Mutating an antibody against a Bacteroides sorting domain protein

The target is the Por secretion system C-terminal sorting domain-containing protein from Bacteroides.

Target sequence, possibly a single domain of the protein: MEEHKSVTVKVDKAAGKIYVDGVLPNATLCLYHIRGKVVEVKQTQEESASFDLPCAGEYVLVVTHALSAPVVKQLVIE

Starting antibody Fv: VH: QVQLVQSGAEVKKPGASVKVSCKAFGYTFTDNDMHWVRQAPGQGLEWVGWIIVKYGVARYAQKFQGRVTMTRDTSISTAYMELSRLRSDDTAVYYCARQSDDTDYALDSWGQGTMVTVSS VL: DIQMTQSPSSVSASVGDRVTIACQASQYIDKYLNWYQQRPGKAPQLLIYKASSLQSGVPSRFSGSGSGTDFTLTINSLQPEDFATYYCQQNAGSSRTFGGGTKLEIK

Computed backbone of the complex, before any changes:
């Protein structure tokens, strides 16, 4: 029985990065501004991904994969 | 020339589901996100949710979480809203409305509306 | 969710009158407020976006103002086609909540 991993998101202002861990390989990650503008969409072959830190604001990360339910995380960038 | 054409009126019983379609004309369907807004008879506008059309990613008003699904078929430029476990207070006109960057994400084009009547 | 309170709920006025409609947000929304006009039996139409910008084709007798939490739609020199219901809507947060509407009726 495989243990389910939870998706975690860490904002590192000093590095200028958003780190995402706990995704399945071949997941699609969509980062968008809360008002609707898409910042970036990427697919990862690993269990992690990162984004360059966008401007201050509120954002939503959606992680999708064929074998899992979508995961939605809200982020505040200050 | 932007035009949103919705499917026809529906009459449903409580507990059923309804799926409303919205076909887009006059622009590249994947360039703009789509919202759904409803209006009960004699009442105001109520936001149901939206879908990022290009990626199929949807968000819903908390009131509708668990009962609404928004999808699209980019091959036929059509957005869909499905509402399940219908109740009499879901009786309303349901509108699709296009979000535009040109108007700072306001809803600049609306469909003609689809009347959904839920009665015993 | 951000609540939008619109007042008055209805107003009676005559052609040529000036009408002011208010909209108040439950929290700070900057200028991310839109106004829509809905004529009887028709779909809503975008009138003003970003608090004060007129949509293409909207007559200059319409104006919007405000920022933060308090917003106003003003219609100068009312015309017969202006008798409709007006809605504000915030697009600052994750939801897109509307005000309750203001019905503008002929006196």
């Amino acid at each position: 029985m495989e243990e389910h991993k939870s998706v975690t998101v860490k904002v590192d202002k000093a590095a200028g990065k958003i780190y995402v861990d706990g995704v399945l390989p071949n997941a699609t990650l969509c980062l968008y501004h809360i008002r609707g503008k898409v910042v970036e969409v990427k697919q990862t072959q690993e269990e992690s991904a990162s984004f360059d830190l966008p401007c201050a604001g509120e954002y939503v990360l959606v992680v999708t994969h064929a074998l899992s339910a979508p995961v939605v995380k809200q982020l505040v960038i200050e | 020339q932007v035009q949103l054409v919705q499917s026809g009126a529906e009459v449903k019983k409580p507990g059923a589901s309804v799926k409303v379609s919205c076909k887009a004309f006059g622009y590249t369907f994947t360039d703009n996100d789509m919202h759904w807004v409803r209006q009960a008879p004699g009442q105001g506008l109520e936001w149901v949710g939206w879908i990022i059309v290009k990626y199929g990613v949807a968000r819903y008003a908390q009131k509708f979480q668990g009962r609404v699904t928004m999808t699209r078929d980019t091959s036929i430029s059509t957005a869909y809203m499905e509402l399940s476990r219908l109740r009499s207070d879901d009786t309303a006109v349901y509108y699709c409305a296009r979000q535009s960057d040109d108007t700072d994400y306001a809803l600049d084009s609306w469909g003609q509306g689809t009347m959904v009547t839920v009665s015993s | 969710d951000i609540q939008m309170t619109q007042s008055p709920s209805s107003v009676s006025a005559s052609v040529g009158d000036r009408v002011t409609i208010a909209c108040q947000a439950s929290q700070y929304i900057d200028k991310y407020l839109n106004w829509y006009q809905q004529r009887p039996g028709k779909a809503p139409q975008l009138l003003i976006y970003k608090a004060s910008s007129l949509q293409s084709g909207v007559p200059s007798r319409f104006s919007g103002s405000g920022s933060g939490t308090d917003f106003t739609l003003t219609i100068n020199s009312l015309q017969p086609e202006d008798f409709a219901t007006y809605y504000c809507q915030q697009n600052a947060g994750s939801s897109r909540t509307f005000g309750g509407g203001t019905k503008l009726e002929i006196k």

Every verdict on binding here comes from assessing a predicted structure, so structures and outcomes alike are computed, not measured.

Step 1 makes the mutations H:Y105N and L:Y32R. (H: and L: mark the antibody's heavy and light chains, target residues have no prefix, and each chain is numbered sequentially.) Both tyrosines rest against the target's Arg35. The variant is a much poorer predicted binder, and it cannot be placed reliably on the target. A plausible reason is that Arg35 loses its aromatic neighbors and meets a like charge, though the two mutations cannot be judged separately. The starting design remains the template, the best design so far, on which the next step builds.

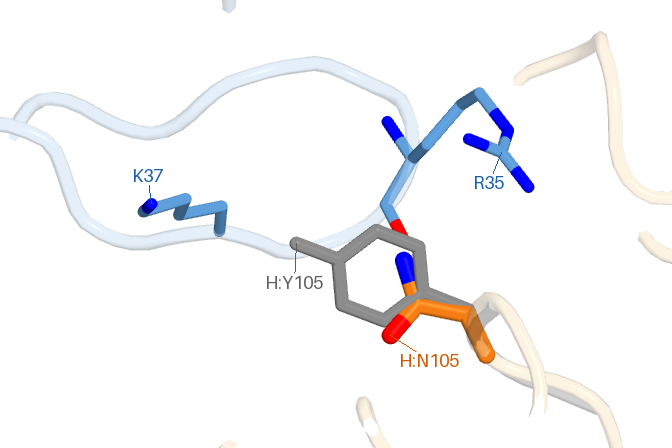
H:Y105N laid onto the earlier pose near Arg35 and Lys37, with the old side chain in gray, the new one in orange and target residues in blue. Only one of the repeated predictions is pictured each time, with dashes for its possible hydrogen bonds; the discussion ignores those that don't recur across predictions.

Step 2 pairs H:Y105G with L:S94L, replacing the tyrosine beside Arg35 and a serine that touches Ile34. The pair comes out ahead in the prediction and becomes the template. L:Leu94 lies against Gln74 and hydrogen bonds to Glu58 through its backbone. H:Trp50 gains Val60, H:Val57 reaches Pro70, and H:Arg59 bonds to the backbone of Val72. Meanwhile, H:Gly105 only grazes Arg35, and H:Asp104 loses its salt bridge and backbone hydrogen bond to that residue. A broader hold on the target's strands seems to outweigh these losses.

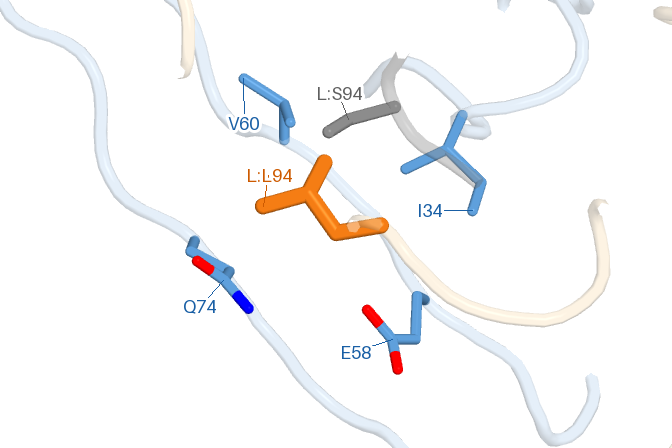
L:S94L with the target's Ile34, Glu58, Val60 and Gln74.

Step 3 tries H:Q99M and L:L94R. H:Gln99 leans on Arg35 and hydrogen bonds to the backbone of Ile34 and Arg35, while L:Leu94 contacts Glu58 and Gln74. Together the mutations are predicted to weaken binding sharply, and neither is kept. No dependable model of the complex emerges. Methionine cannot reproduce the hydrogen bonds of an amide, and arginine puts a long, charged side chain where leucine fitted, so either could be responsible.

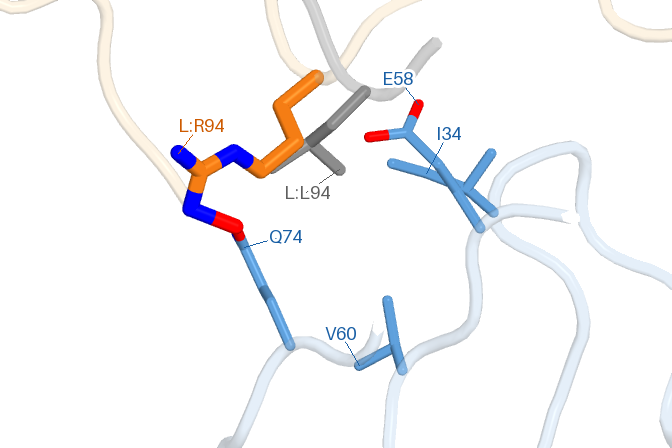
L:L94R shown beside Ile34, Glu58, Val60 and Gln74.

Step 4 introduces L:Y32F and L:R96K. The tyrosine lies against Arg35 and hydrogen bonds to it, and the arginine touches Ile34 and bonds to its backbone. This variant comes out far behind in the prediction, with no convincing binding arrangement, and the template stands. Both swaps stay within a chemical family, but phenylalanine lacks the hydroxyl and lysine lacks the guanidinium group. The target's loop probably needs at least one of those particular groups.

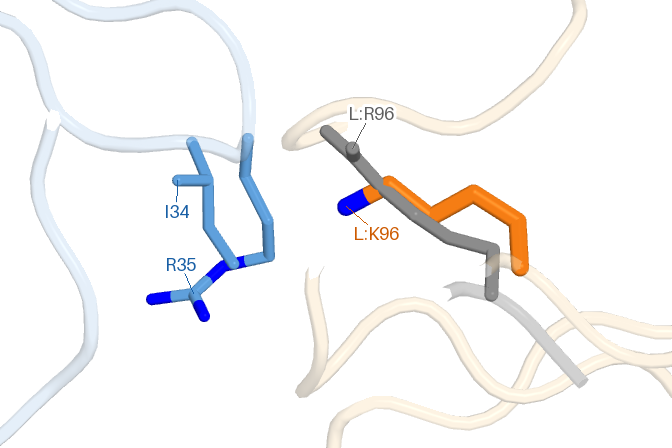
L:R96K next to Ile34 and Arg35.

Step 5 makes H:I52V and H:V57L in CDR-H2. H:Ile52 sits against the target's Tyr32 and Val60, and H:Val57 against Pro70 and Val72. The result is a poorer predicted binder and is set aside. The antibody shifts on the target: H:Val52 just brushes Val38, H:Leu57 meets Cys30, and H:Tyr55 picks up Val38 and Val41. H:Asp33 loses its hydrogen bond to Tyr32, and H:Trp50 leaves Ile34 and Val60. All the swapped side chains are hydrophobic, which suggests that shape matters here as well.

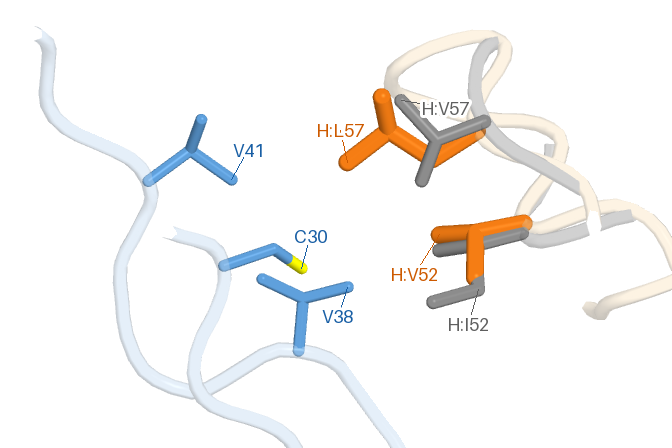
H:V57L and H:I52V near Cys30, Val38 and Val41, with the old binder laid onto the new pose.

Step 6 applies L:L94S alone, putting the original serine in place of the leucine that contacts Glu58 and Gln74. The reversal is predicted to be very harmful and leaves the pose uncertain, so leucine stays. Serine could in principle make the same backbone hydrogen bond, which points to the hydrophobic side chain as the useful feature. It also suggests that H:Y105G alone would not have delivered the gain in step 2.

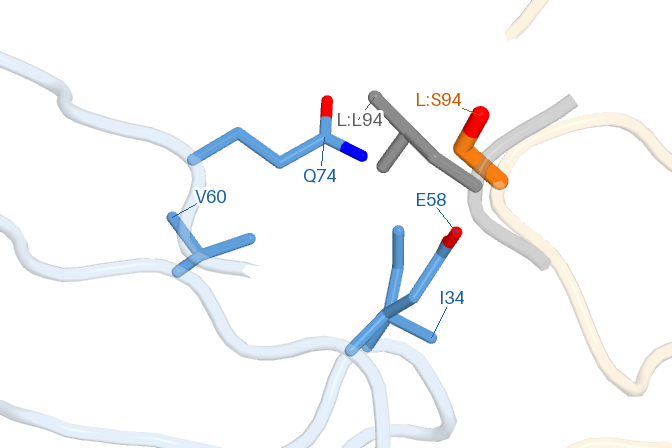
L:L94S with Ile34, Glu58, Val60 and Gln74 around it.

Step 7 tests H:D33Y in CDR-H1, where the aspartate touches the target's Tyr32 and hydrogen bonds to it. The mutation is predicted to weaken binding greatly and is dropped. There is no trustworthy pose to inspect, but a bulky ring probably cannot fit where a short carboxylate does while preserving that hydrogen bond.

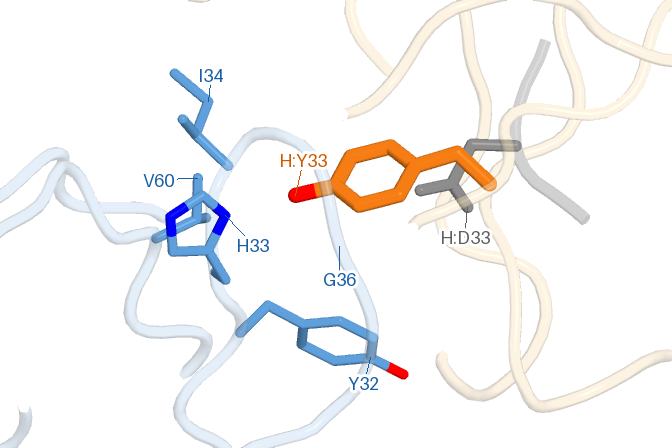
H:D33Y among the target's Tyr32, His33, Ile34, Gly36 and Val60.

Step 8 reverses a charge with H:R59D. The arginine runs along Val72 and hydrogen bonds to its backbone. The variant comes out behind in the prediction, so the template keeps arginine. H:Asp59 finds a hydrogen bond to Gln74 but gives up Val72. Elsewhere, H:Trp50 loses Val60, L:Arg96 no longer rests on Ile34, and H:Asp101 moves from Lys37 to Gly36. Aspartate is likely too short to take over the arginine's role along this strand.

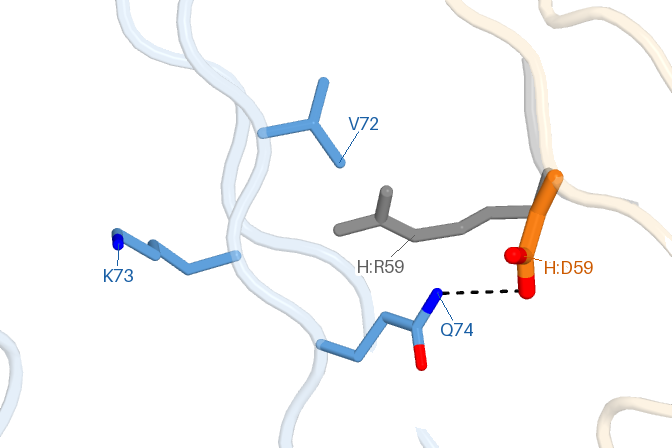
H:R59D alongside Val72, Lys73 and Gln74.

Step 9 reverses a charge in CDR-H3 with H:D101K, replacing an aspartate that touches Lys37. This is predicted to strengthen binding, and the lysine joins the template. H:Lys101 settles against Gly36. Simple charge pairing would have favored aspartate near Lys37, so the contacts do not readily explain the result. Perhaps the long hydrocarbon stem of lysine covers the backbone that glycine leaves exposed.

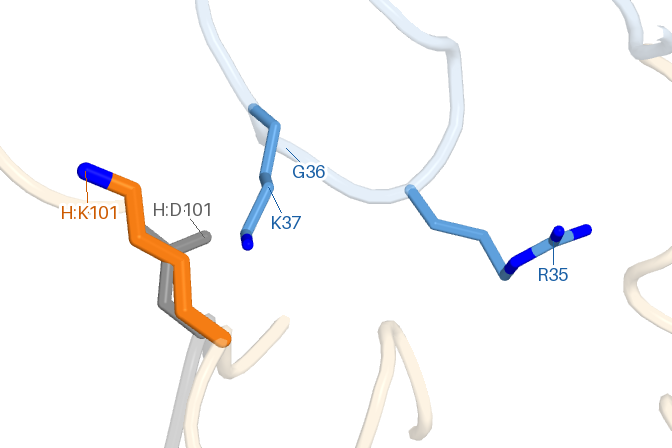
H:D101K near Arg35, Gly36 and Lys37.

Step 10 combines H:Y55T and H:Q99H. The tyrosine covers Cys30 and Val62, and the glutamine bonds to the backbone of Ile34 and Arg35. The combination is a far poorer predicted binder, has no reliable pose and is discarded. Threonine may be too short for the hydrophobic patch, and a rigid histidine ring may miss the glutamine's hydrogen bonds. As in step 3, a second mutation keeps us from blaming position 99 alone.

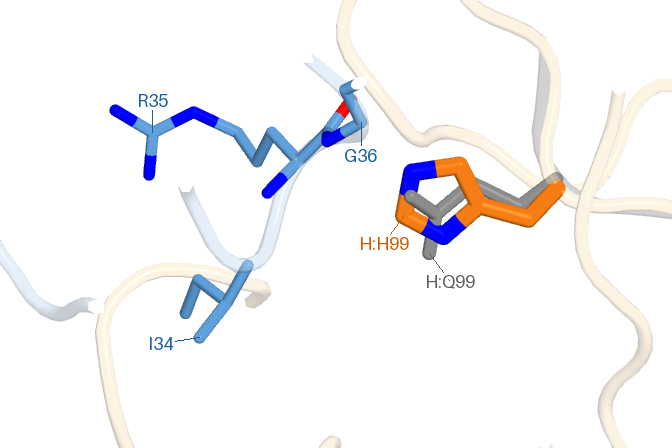
H:Q99H laid onto the earlier pose, with Ile34, Arg35 and Gly36.

Step 11 brings in two acids, H:K101E and L:N91D. The lysine touches Gly36, while the asparagine lies against Arg35 and bonds to it through its own backbone. The pair is predicted to be very harmful, and the template is unchanged. Acids might look like natural partners for Arg35 and Lys37, yet the modelled complex is too uncertain to interpret. Losing the lysine may contribute, as may the cost of partly burying a charge at L:91.

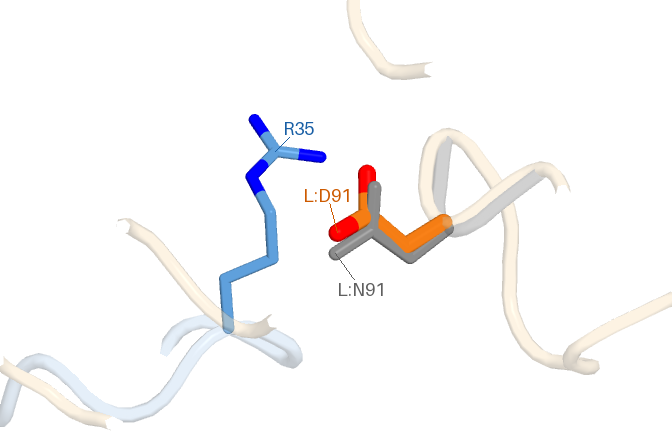
L:N91D laid onto the earlier pose beside Arg35.

Step 12 makes H:I52V together with H:D104W. In this template the isoleucine contacts the target's Tyr32, and the aspartate hardly reaches Arg35. The variant falls far behind in the prediction, without a credible pose, and is not kept. Valine at H:52 has now appeared in two losing variants, hinting that isoleucine's extra carbon is useful. However, a large tryptophan could also crowd the area around Arg35.

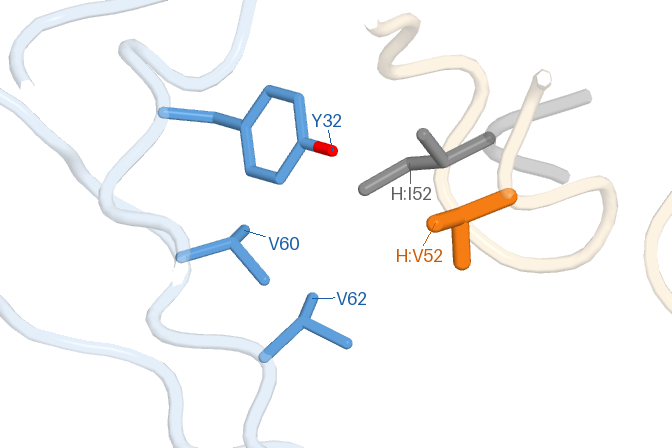
H:I52V with the target's Tyr32, Val60 and Val62.

Step 13 tries H:Y55M and L:A92V. The tyrosine rests on Cys30 and Val62, and the alanine makes only glancing contact with Ile34, Arg35 and Glu58. These mutations are predicted to weaken binding and are left out. H:Met55 spreads over Thr28, Cys30, Val62 and Thr64, and the backbones of L:Val92 and H:Gly105 bond to Arg35. But the target's Tyr32 loses both H:Asp33 and H:Trp50. The new contacts apparently fail to make up for the looser hold on that tyrosine.

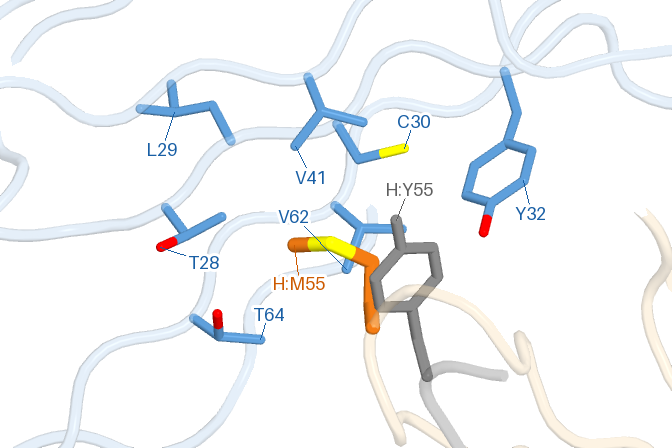
H:Y55M amid target residues including Thr28, Cys30, Tyr32, Val62 and Thr64.

Step 14 changes neighbors in CDR-L3 with L:G93Q and L:L94I. The glycine scarcely meets Ile34 and Glu58, and the leucine contacts Glu58 and Gln74. The variant is a better predicted binder and takes over as the template. L:Gln93 lies against Glu58, while L:Ile94 adds Ile34 and keeps both Gln74 and the backbone bond to Glu58. H:Ile52 also regains Val60. The loop seems to fill the space more completely, though the credit cannot be divided between the mutations.

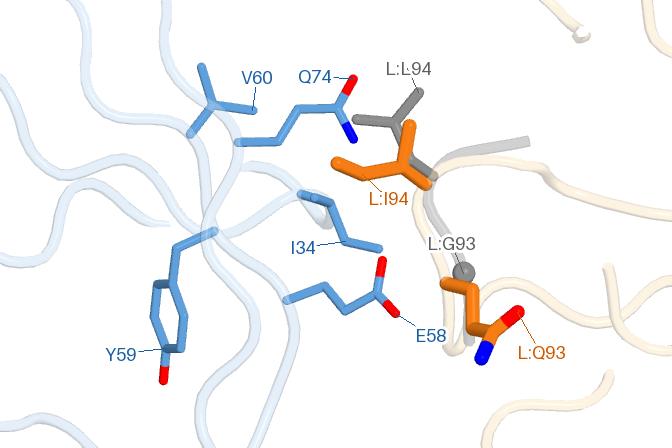
L:L94I and L:G93Q with Ile34, Glu58, Tyr59, Val60 and Gln74.

Step 15 makes H:Y55L, again replacing the tyrosine over Cys30 and Val62. The mutation is predicted to be helpful and is carried forward. Leucine touches the same residues, and H:Trp50 loses the target's Tyr32, so the contacts alone do not explain the gain. A compact, branched hydrophobic side chain may simply fit the patch more snugly. Threonine and methionine were each tried with another mutation, which prevents a clean comparison.

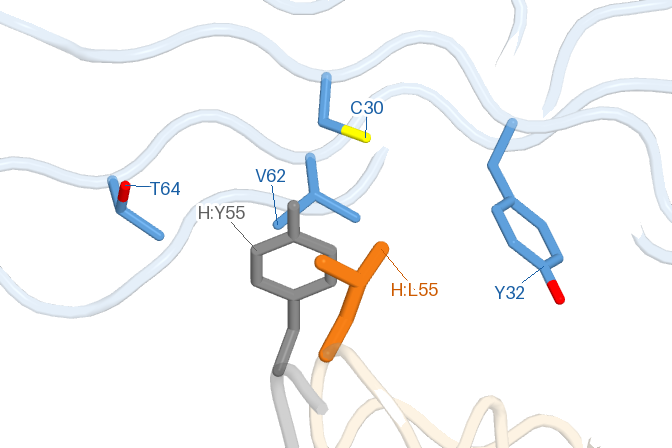
H:Y55L beside the target's Cys30, Tyr32, Val62 and Thr64.

Step 16 applies H:K101D, returning the lysine at Gly36 to the original aspartate. This comes out behind in the prediction, and lysine is retained. H:Asp101 only skims Arg35, Gly36 and Lys37. The result agrees with step 9 and fits the idea that reach matters here, although length and charge change together.

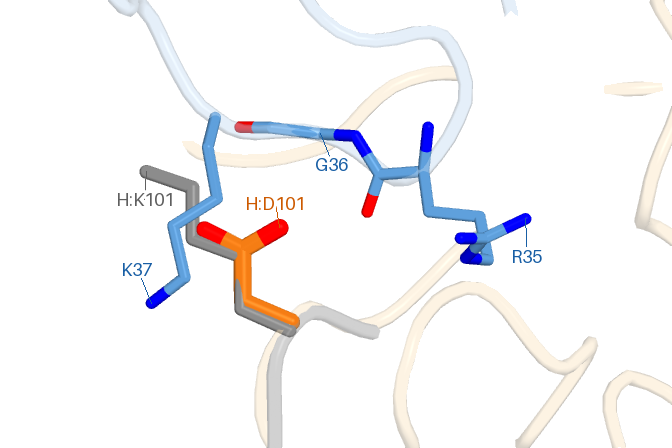
H:K101D with Arg35, Gly36 and Lys37.

Step 17 tests H:D104E, lengthening an acid that is in only faint contact with Arg35. The change is predicted to be harmless but brings no clear gain, so the template keeps aspartate. Glutamate is just as peripheral to Arg35, which probably explains why either acid serves.

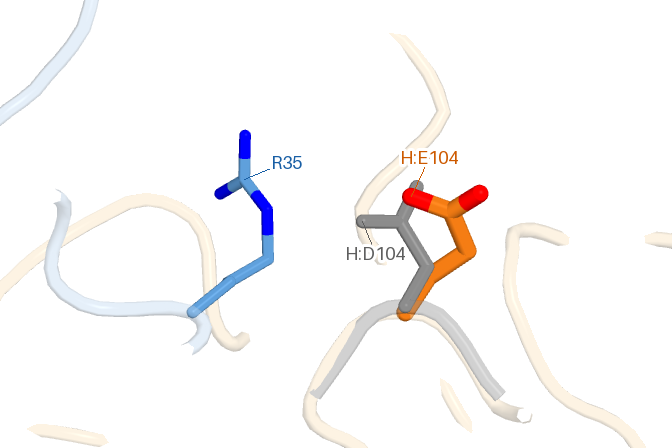
H:D104E next to Arg35.

The best design overall is the template from step 15, which carries H:Y55L, H:D101K, H:Y105G, L:G93Q and L:S94I. It is a far better predicted binder than the starting antibody, and its interface is modelled with confidence.

Final sequence: VH: QVQLVQSGAEVKKPGASVKVSCKAFGYTFTDNDMHWVRQAPGQGLEWVGWIIVKLGVARYAQKFQGRVTMTRDTSISTAYMELSRLRSDDTAVYYCARQSKDTDGALDSWGQGTMVTVSS VL: DIQMTQSPSSVSASVGDRVTIACQASQYIDKYLNWYQQRPGKAPQLLIYKASSLQSGVPSRFSGSGSGTDFTLTINSLQPEDFATYYCQQNAQISRTFGGGTKLEIK

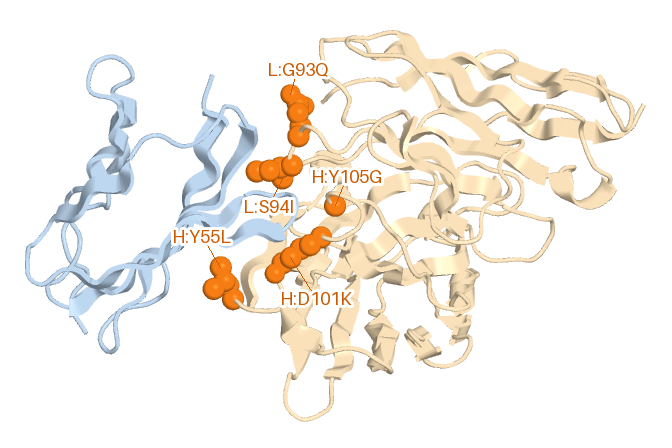
The whole final complex, with the target in pale blue, the antibody in pale orange and side chains that differ from the start as orange spheres.

The predictions favor a binder that holds the target's Ile34 and Arg35 loop with well-placed hydrogen bonds. H:Gln99 and L:Arg96 address the loop's backbone, while L:Tyr32 and L:Asn91 surround Arg35. Every variant that alters these residues fares much worse, although each also carries a second mutation. Nearby, the models prefer a short hydrogen-bonding aspartate at H:33 for the target's Tyr32, and lysine over aspartate at H:101 beside Gly36.

On the strands, they favor closely fitted hydrophobic side chains: H:Trp50 and H:Ile52 over Val60, H:Leu55 on Cys30 and Val62, and H:Val57 on Val62 and Val72. A long arginine at H:59 reaches Val72 and Gln74. Position L:94 does best with leucine or isoleucine against Gln74, the latter paired with L:Gln93 against Glu58.

The predictions argue against serine at L:94, a bulky ring at H:33, aspartate at H:59 or H:101, and resizing H:52 and H:57 together. They also give no support to adding acids merely because Arg35 and Lys37 are positive, or to gaining contacts at the expense of the hydrogen bond to the target's Tyr32.